User: How does this starting minibinder sit on its target, a nitroreductase domain-containing protein from Bacillota?

Target: MNTMEAITSRYACRKFTKTQLTDAETQALIQAANAAPAGMGDYSGLKLTVVQSQENLEAIEAAAAHGMPRMGDHPTYQAPTLMILSAKINEQVPMISHCNVSAAAENIMLAATDMGLASVFIMSVPAVIQDKQELLEKLNIRDGFKPLVIVAVGHAESQMTVEKEKRLAVEIL

Starting design: RLNPDRPPDDLDRIDLAITIYAYAISEAKRLAAEGSPESLERARRLRASADRFLDDFFERFEK

Folding the sequences together gives this model.
């Protein structure tokens, strides 16, 4: 599909089938994340962790639910793939790290939409698991990296349409 | 409780509330680790405020 079709059709999917991504689909999402802009052009402080094994998917949901029981049992909606975007927080301008992972997350979601996949942007789970050191070691999120965003990706149980008209205040000068 | 029927393009109110809470608790832990009487008191107040925020959120949500 063209870029504008992907942008306008992307939606937050919270019901996924169990069908896993193909290797080609997974590599396309990695490439999409890698192509995102980063502040000051320094990518060494950014990391993508792709989680597709049932063991690690369940470990993430269990750790999040244990840390915040009010999230329920499936805070990543049992999605078959989690794209975890982590950063070394920039001490001088911490906001840059959040901007960088958000740009990568949007690229992932647009690429997923282009391939007929669905996705959702999740902030709560990475926030809850940041102090779960045993889990983070298991996921190889080390060396000062903190998880900031998860994009859950998979096949939707049913397609959804979202009207996105007139969301921003717009001024042309 | 997370509801899978929520609007598909909305950053979930539950997701945002949990995010706010988790970052507040993380800051309270950082302040407590500083160990001074002032930092310990700030940590205690921040945790109490975060707990109240989350309880109030879910009380309204569960109506």
């Amino acid at each position: 599909m063209n870029t504008m079709e992907a942008i306008t059709s992307r939606y937050a999917c919270r019901k996924f089938t169990k069908t896993q991504l193909t290797d080609a689909e997974t590599q396309a999402l990695i490439q999409a994340a890698n192509a995102a802009p980063a502040g000051m052009g320094d990518y060494s402080g950014l990391k993508l962790t792709v989680v597709q094994s049932q063991e690690n998917l369940e470990a993430i949901e269990a750790a999040a639910a244990h840390g915040m029981p009010r999230m329920g049992d499936h805070p990543t909606y049992q999605a078959p793939t989690l794209m975890i975007l982590s950063a070394k927080i920039n001490e001088q301008v911490p906001m840059i790290s959040h901007c960088n992972v958000s740009a990568a997350a949007e690229n992932i979601m647009l690429a997923a939409t282009d391939m007929g996949l669905a996705s959702v942007f999740i902030m709560s789970v990475p926030a809850v698991i940041q102090d779960k050191q045993e889990l983070l070691e298991k996921l190889n999120i080390r060396d000062g990296f903190k998880p900031l965003v998860i994009v859950a990706v998979g096949h939707a149980e049913s397609q959804m349409t979202v009207e996105k008209e007139k969301r921003l205040a717009v001024e042309i000068l | 409780r997370l509801n899978p029927d929520r609007p598909p393009d909305d950053l979930d109110r539950i997701d945002l509330a949990i995010t706010i809470y988790a970052y507040a608790i993380s800051e309270a832990k950082r302040l407590a680790a500083e160990g001074s009487p002032e930092s310990l008191e700030r940590a205690r107040r921040l945790r109490a405020s975060a707990d109240r925020f989350l309880d109030d959120f879910f009380e309204r949500f569960e109506k």

Advisor: Nothing here is measured in a lab: the structures and outcomes are all computed predictions.

The binder's first helix makes most of the contacts. Its Asp15 and Thr19 hydrogen-bond to the target's backbone around Ser124, while its Ile18, Tyr21 and Ala22 cover a largely nonpolar patch that includes target Met68, Met71, Ala127 and Val128. Further along, binder Tyr23 and Lys29 reach target Gln130 and Asp131. On the second helix, Leu54 rests on target Met68, and Asp55 and Phe58 meet target Arg70.

User: Take P8V, A22L and D55E together. Binder Pro8 rests on target Met160, Ala22 on target Ala127 and Val128, and Asp55 forms a salt bridge with target Arg70. True or false: this design and the start bind about equally?

Advisor: False; it is predicted to bind worse. Val8 only grazes target Arg14, Leu22 adds contact with target Met68, and Glu55 keeps the bridge. Binder Lys29 loses its bridge to target Asp131. Leucine may be too bulky where alanine fits closely, but no single swap can be blamed. The start remains the working design.

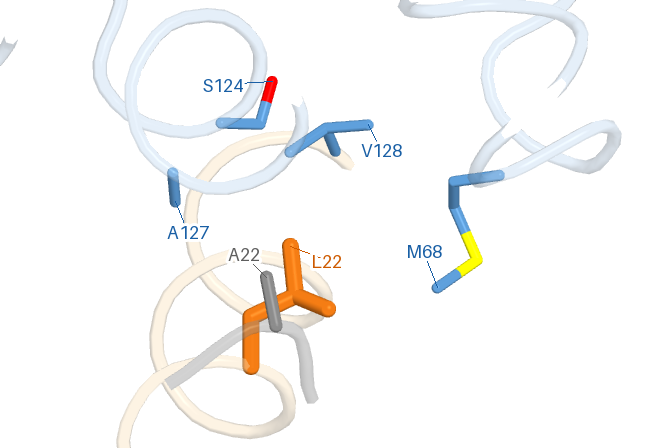
A22L beside target Met68, Ser124, Ala127 and Val128, with the old side chain gray, the new one orange and target residues blue. Each close-up shows one of several predicted models, with close polar atoms joined by dashes; a bond that most other predictions lack is treated as absent in the text.

User: Binder Tyr21 lies against target Met68. Does Y21W make the binder less effective?

Advisor: No, it is predicted to be about as effective, and the swap is not kept. Trp21 also lies against Met68, so either aromatic ring seems to suit that flexible, nonpolar side chain.

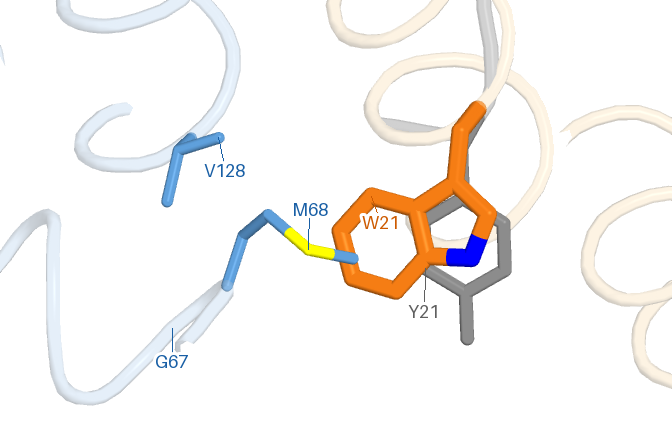
Y21W with target Gly67, Met68 and Val128.

User: Arg1, in the binder's opening loop, has no lasting target contact. Is binding enhanced by R1S?

Advisor: No, predicted binding is essentially unaltered. Ser1 finds no stable partner either, which may be why losing the charge matters little. The working design is unchanged.

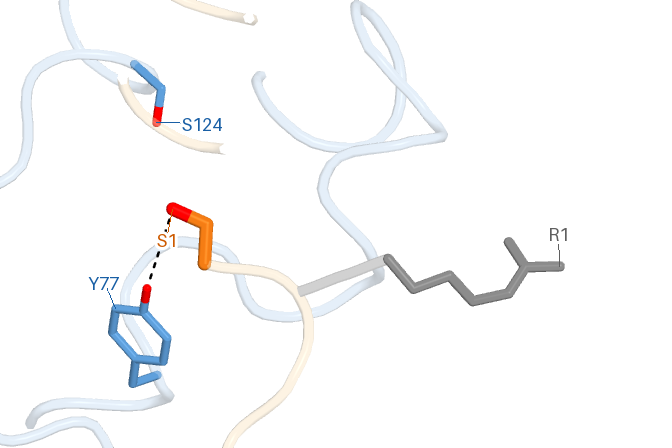
R1S with target Tyr77 and Ser124, the old binder laid onto the new pose.

User: Binder Leu2 has no regular partner, Ile18 nestles against target Met68, Met71 and Ser124, and Phe58 leans on target Arg70. Would L2H, I18M and F58A tighten or loosen the grip?

Advisor: Loosen it, by prediction, so they are dropped. His2 stays free, Met18 touches target Arg70 and Met71 but leaves Met68 and Ser124, and Ala58 still meets Arg70. That arginine gains contact with binder Leu54 and loses its bridge to binder Asp55. Altered packing at 18 and 58 could be responsible, though the swaps are not separated.

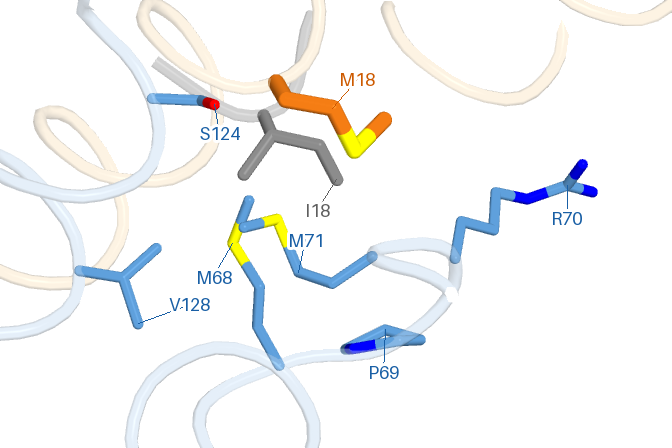
I18M among target Met68, Arg70, Met71 and Ser124.

User: Binder Tyr23 touches target Ala127 and hydrogen-bonds to target Gln130. Predict the effect of Y23N on complex formation.

Advisor: It is predicted to leave complex formation about the same. Asn23 gives up Ala127 but keeps the hydrogen bond, and binder Ser26 settles against Gln130. A small amide apparently serves as well as the ring. The start is still the working design.

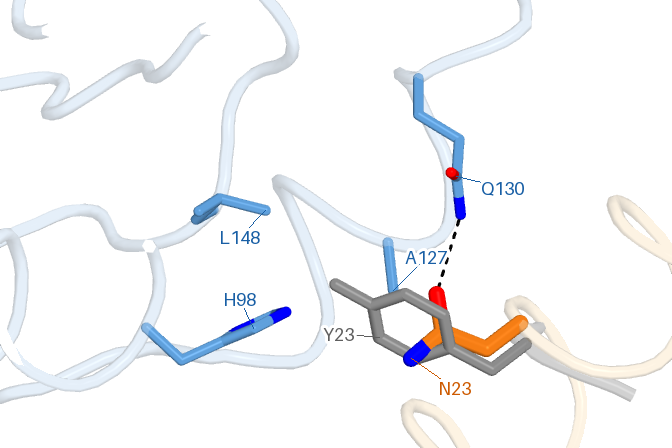
Y23N near target His98, Ala127, Gln130 and Leu148.

User: Binder Thr19 sits against target Met123 and hydrogen-bonds to the backbone of target Ser124. True or false: T19Q and the working design bind about equally?

Advisor: False; T19Q is predicted to bind far worse and is discarded. No reliable pose emerges, so its contacts are unknown. Threonine holds its hydroxyl close to the helix, and glutamine may be too long to make the same bond.

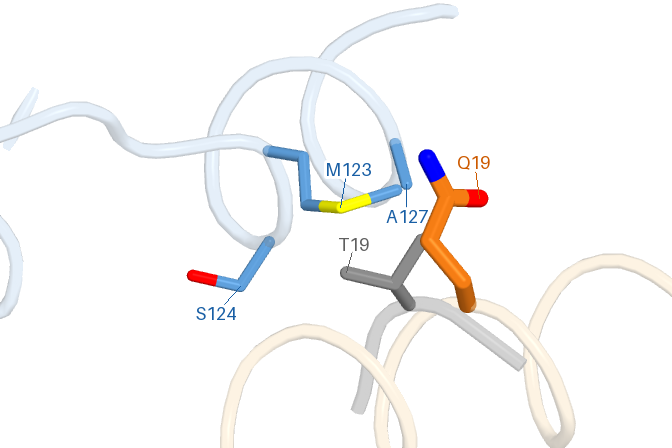
T19Q with target Met123, Ser124 and Ala127.

User: Binder Pro4 brushes target Lys15, and Leu16 has no settled contact. Binder Asp15 hydrogen-bonds to the backbone of target Met123 and Ser124, and to the serine's side chain. Do P4F, D15P and L16M make the binder less effective?

Advisor: Yes, far less effective in the prediction, with no dependable bound structure, and none is kept. Proline cannot replace aspartate's hydrogen bonds and tends to disrupt helices, making D15P a plausible but unisolated cause.

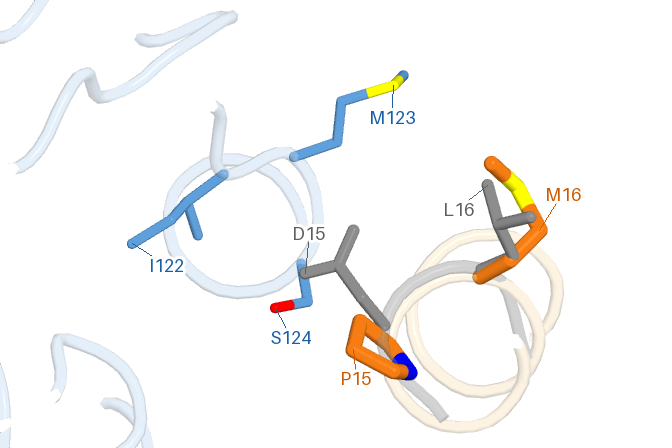
D15P and L16M beside target Ile122, Met123 and Ser124.

User: Binder Pro8 contacts target Met160, while Ala24 and Glu38, one on each helix, have no consistent target partner. Is binding enhanced by P8T, A24P and E38D?

Advisor: No, predicted binding is diminished, so the working design stands. Thr8 only skims target Ala12, Arg14, Met160 and Val162, and Pro24 and Asp38 stay off the interface. Binder Tyr23 loses its bond to target Gln130. The neighbouring proline might distort the helix, though the other swaps may contribute.

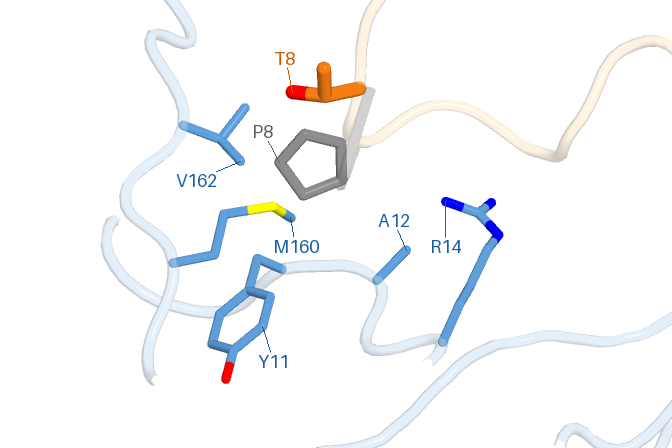
P8T near target Ala12, Arg14, Met160 and Val162.

User: Would D15Y alone, replacing the aspartate bonded to target Met123 and Ser124, tighten or loosen the grip?

Advisor: It is expected to loosen it, and is not adopted. The binder shifts, with Tyr15 bonding to the backbone of target Met71 and pressing on target Met71, Pro75, Tyr77 and Ser124. Binder Asp5 gains a bridge to target Arg10, but binder Thr19 loses its backbone bond and Asp55 its bridge. The new contacts apparently cannot make up for the original polar network.

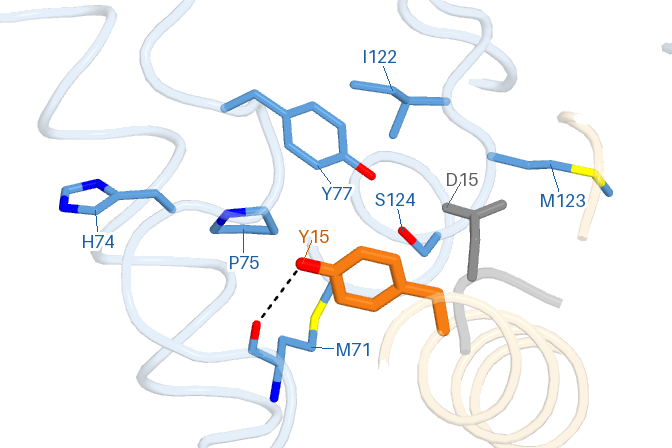
D15Y among target Met71, Pro75, Tyr77, Met123 and Ser124.

User: Now combine R1S, Y21W and Y23N, changing the binder's free end, its ring on target Met68 and its ring on target Ala127 and Gln130. Predict the effect on complex formation.

Advisor: Complex formation is predicted to be favoured, and this becomes the working design. Ser1 remains free, Trp21 covers Met68 and Asn23 bonds to Gln130. Binder Ser26 touches Gln130 and hydrogen-bonds to target Asp131, which loses its bridge to binder Lys29. Each swap is about neutral alone, so small benefits may add up or depend on one another.

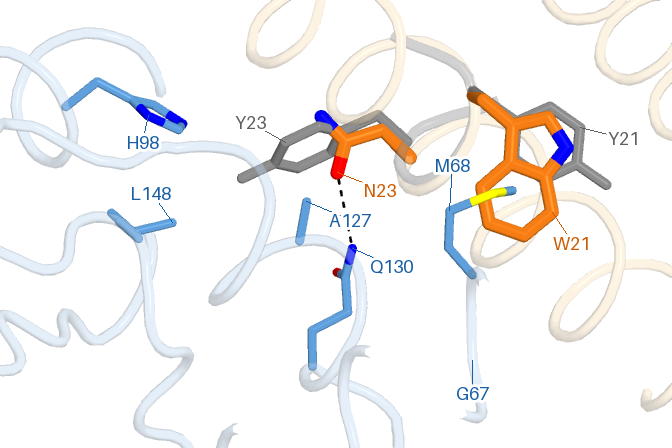
Y23N and Y21W with target Met68, His98, Ala127 and Gln130.

User: In this working design, Asp15 still bonds to target Met123 and Ser124. True or false: D15L leaves binding about equal?

Advisor: False; predicted binding is far worse, and aspartate stays. The pose moves, leaving Leu15 in only faint contact with target Tyr77 and Ser124. Binder Lys29 regains target Asp131, while binder Asp10 loses target Arg10 and binder Leu11 leaves target Phe121 and Met123. Leucine has roughly aspartate's shape, but its side chain cannot accept hydrogen bonds, suggesting that this site needs the polar group.

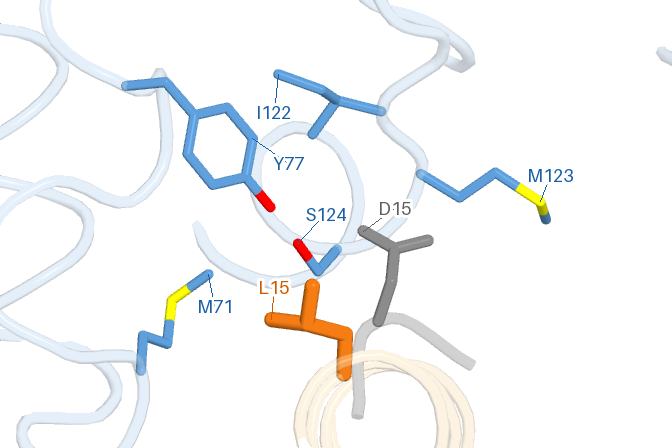
D15L beside target Met71, Tyr77, Met123 and Ser124.

User: Binder Asp15 and Thr19 hold target Met123 and Ser124, and Ile18 meets target Met68, Met71 and Ser124. Do D15P, I18V and T19I make the binder less effective?

Advisor: Yes, it is predicted to be much less effective, so all are set aside. There is no trustworthy pose to inspect. Removing both side chains that bond to the target's backbone is a likely cause, though each swap's share is unknown.

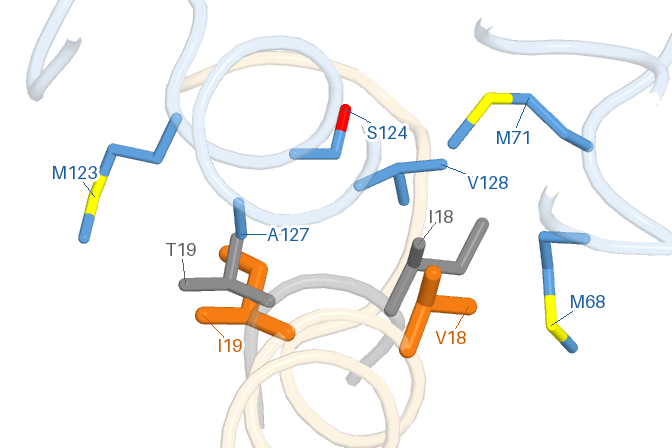
I18V and T19I with target Met68, Met71, Met123 and Ser124.

User: Leu16, on the binder's first helix, now just brushes target Met123. Is binding enhanced by L16Y?

Advisor: Yes, predicted binding is enhanced, and L16Y joins the working design. Tyr16 lies against Met123, probably because its broad ring reaches the methionine better. The opening loop also docks: binder Ser1 and Leu2 form backbone-to-backbone hydrogen bonds with target Arg70 and Met71 respectively, and Leu2 touches target Pro75. Binder Asp10 loses target Arg10, and binder Leu11 leaves target Phe121 and Met123. Part of the gain may come from this rearrangement.

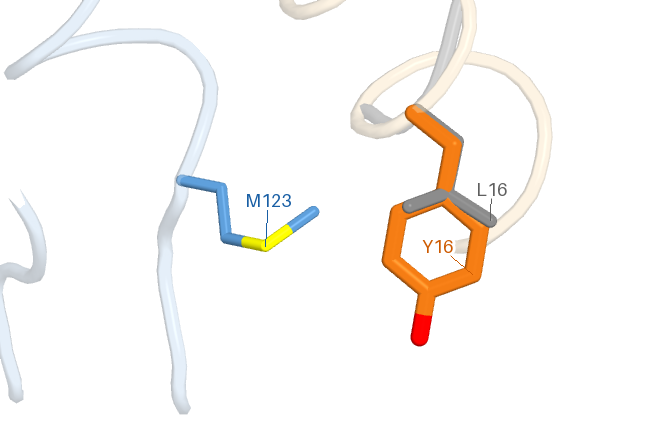
L16Y beside target Met123.

User: Binder Leu2 now lies on target Met71, Pro75 and Tyr77, Ile18 on target Met68, Met71 and Ser124, and Ala32 is off the interface. Would L2F, I18V and A32E tighten or loosen the grip?

Advisor: Loosen it greatly, as modelled, so none carries forward. Val18 keeps the same partners and Glu32 has none, but Phe2 comes away and binder Ser1 loses its backbone bond. The pose shifts, with binder Pro4 leaving target Arg14 and Lys15, and binder Asp10 engaging target Arg10, Arg14 and Arg167. Phenylalanine may fit leucine's spot poorly, although the other swaps cannot be cleared.

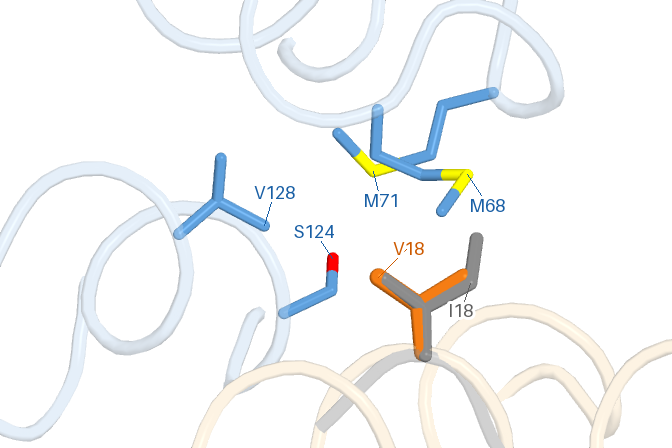
I18V among target Met68, Met71, Ser124 and Val128.

User: Binder Asp15 and Thr19 bond to the target's backbone around Ser124, and Asp55 pairs with target Arg70. Predict the effect of D15S, T19F and D55G on complex formation.

Advisor: Complex formation is predicted to be strongly disfavoured, and the working design holds. Ser15 hardly reaches Ser124, Phe19 touches target Met123 and Ala127 without a hydrogen bond, and Gly55 has no partner. Binder Ser26 also loses target Gln130 and Asp131. The combined loss of polar contacts probably explains the drop.

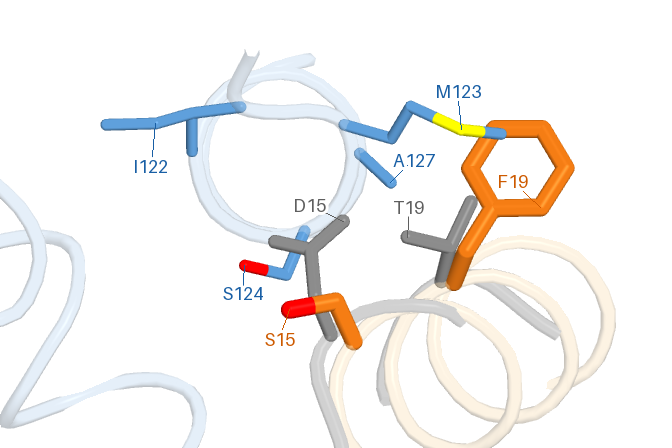
T19F and D15S with target Ile122, Met123, Ser124 and Ala127.

User: Glu34, on the binder's first helix, makes no sustained target contact. True or false: E34I and the working design bind about equally?

Advisor: True, about equally in the prediction. Ile34 also stays clear of the target, presumably why it matters little, and the swap is not kept.

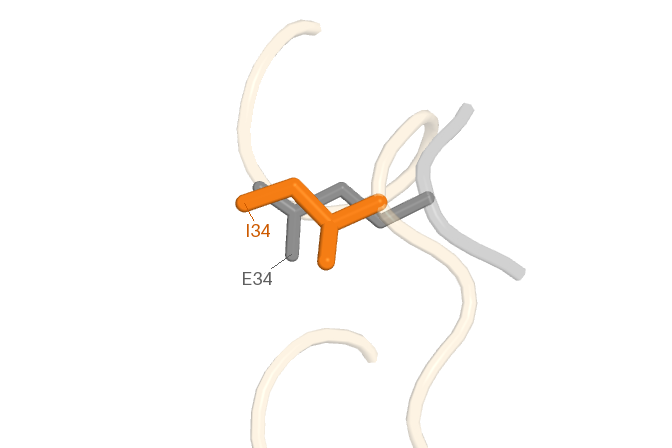
E34I, with no target residue close enough to be drawn.

User: Which design is best overall, and what does this target want from a binder?

Advisor: The best carries R1S, L16Y, Y21W and Y23N. It has a confidently modelled interface and is predicted to bind far better than the start.

Final design: SLNPDRPPDDLDRIDYAITIWANAISEAKRLAAEGSPESLERARRLRASADRFLDDFFERFEK

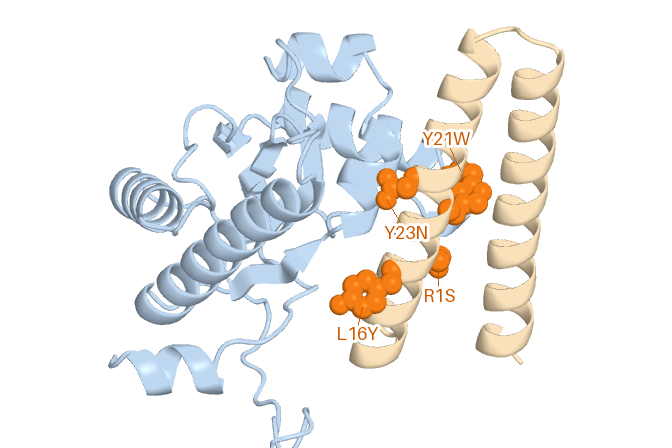
The whole final complex, with the target pale blue, the binder pale orange and side chains that differ from the start as orange spheres.

Above all, the predictions favour short polar side chains, Asp15 and Thr19, bonded to the target's backbone around Ser124. Nonpolar packing surrounds them: binder Tyr16 on target Met123, Ile18 on target Met68 and Met71, Trp21 and Leu54 on target Met68, and the small Ala22 on target Ala127 and Val128.

At the edges, they favour polar Asn23 and Ser26 facing target Gln130 and Asp131, acidic Asp55 and aromatic Phe58 at target Arg70, and Leu2 holding the loop against target Met71, Pro75 and Tyr77. The preferences at binder positions 2, 18, 22, 55 and 58 are tentative because they come from grouped swaps, and those at 26 and 54 rest on contacts alone. Ser1, Trp21 and Asn23 help as a set, though none does singly.

The predictions argue against bulky or nonpolar replacements for Asp15, a longer side chain at 19 and, less certainly, new prolines within the first helix.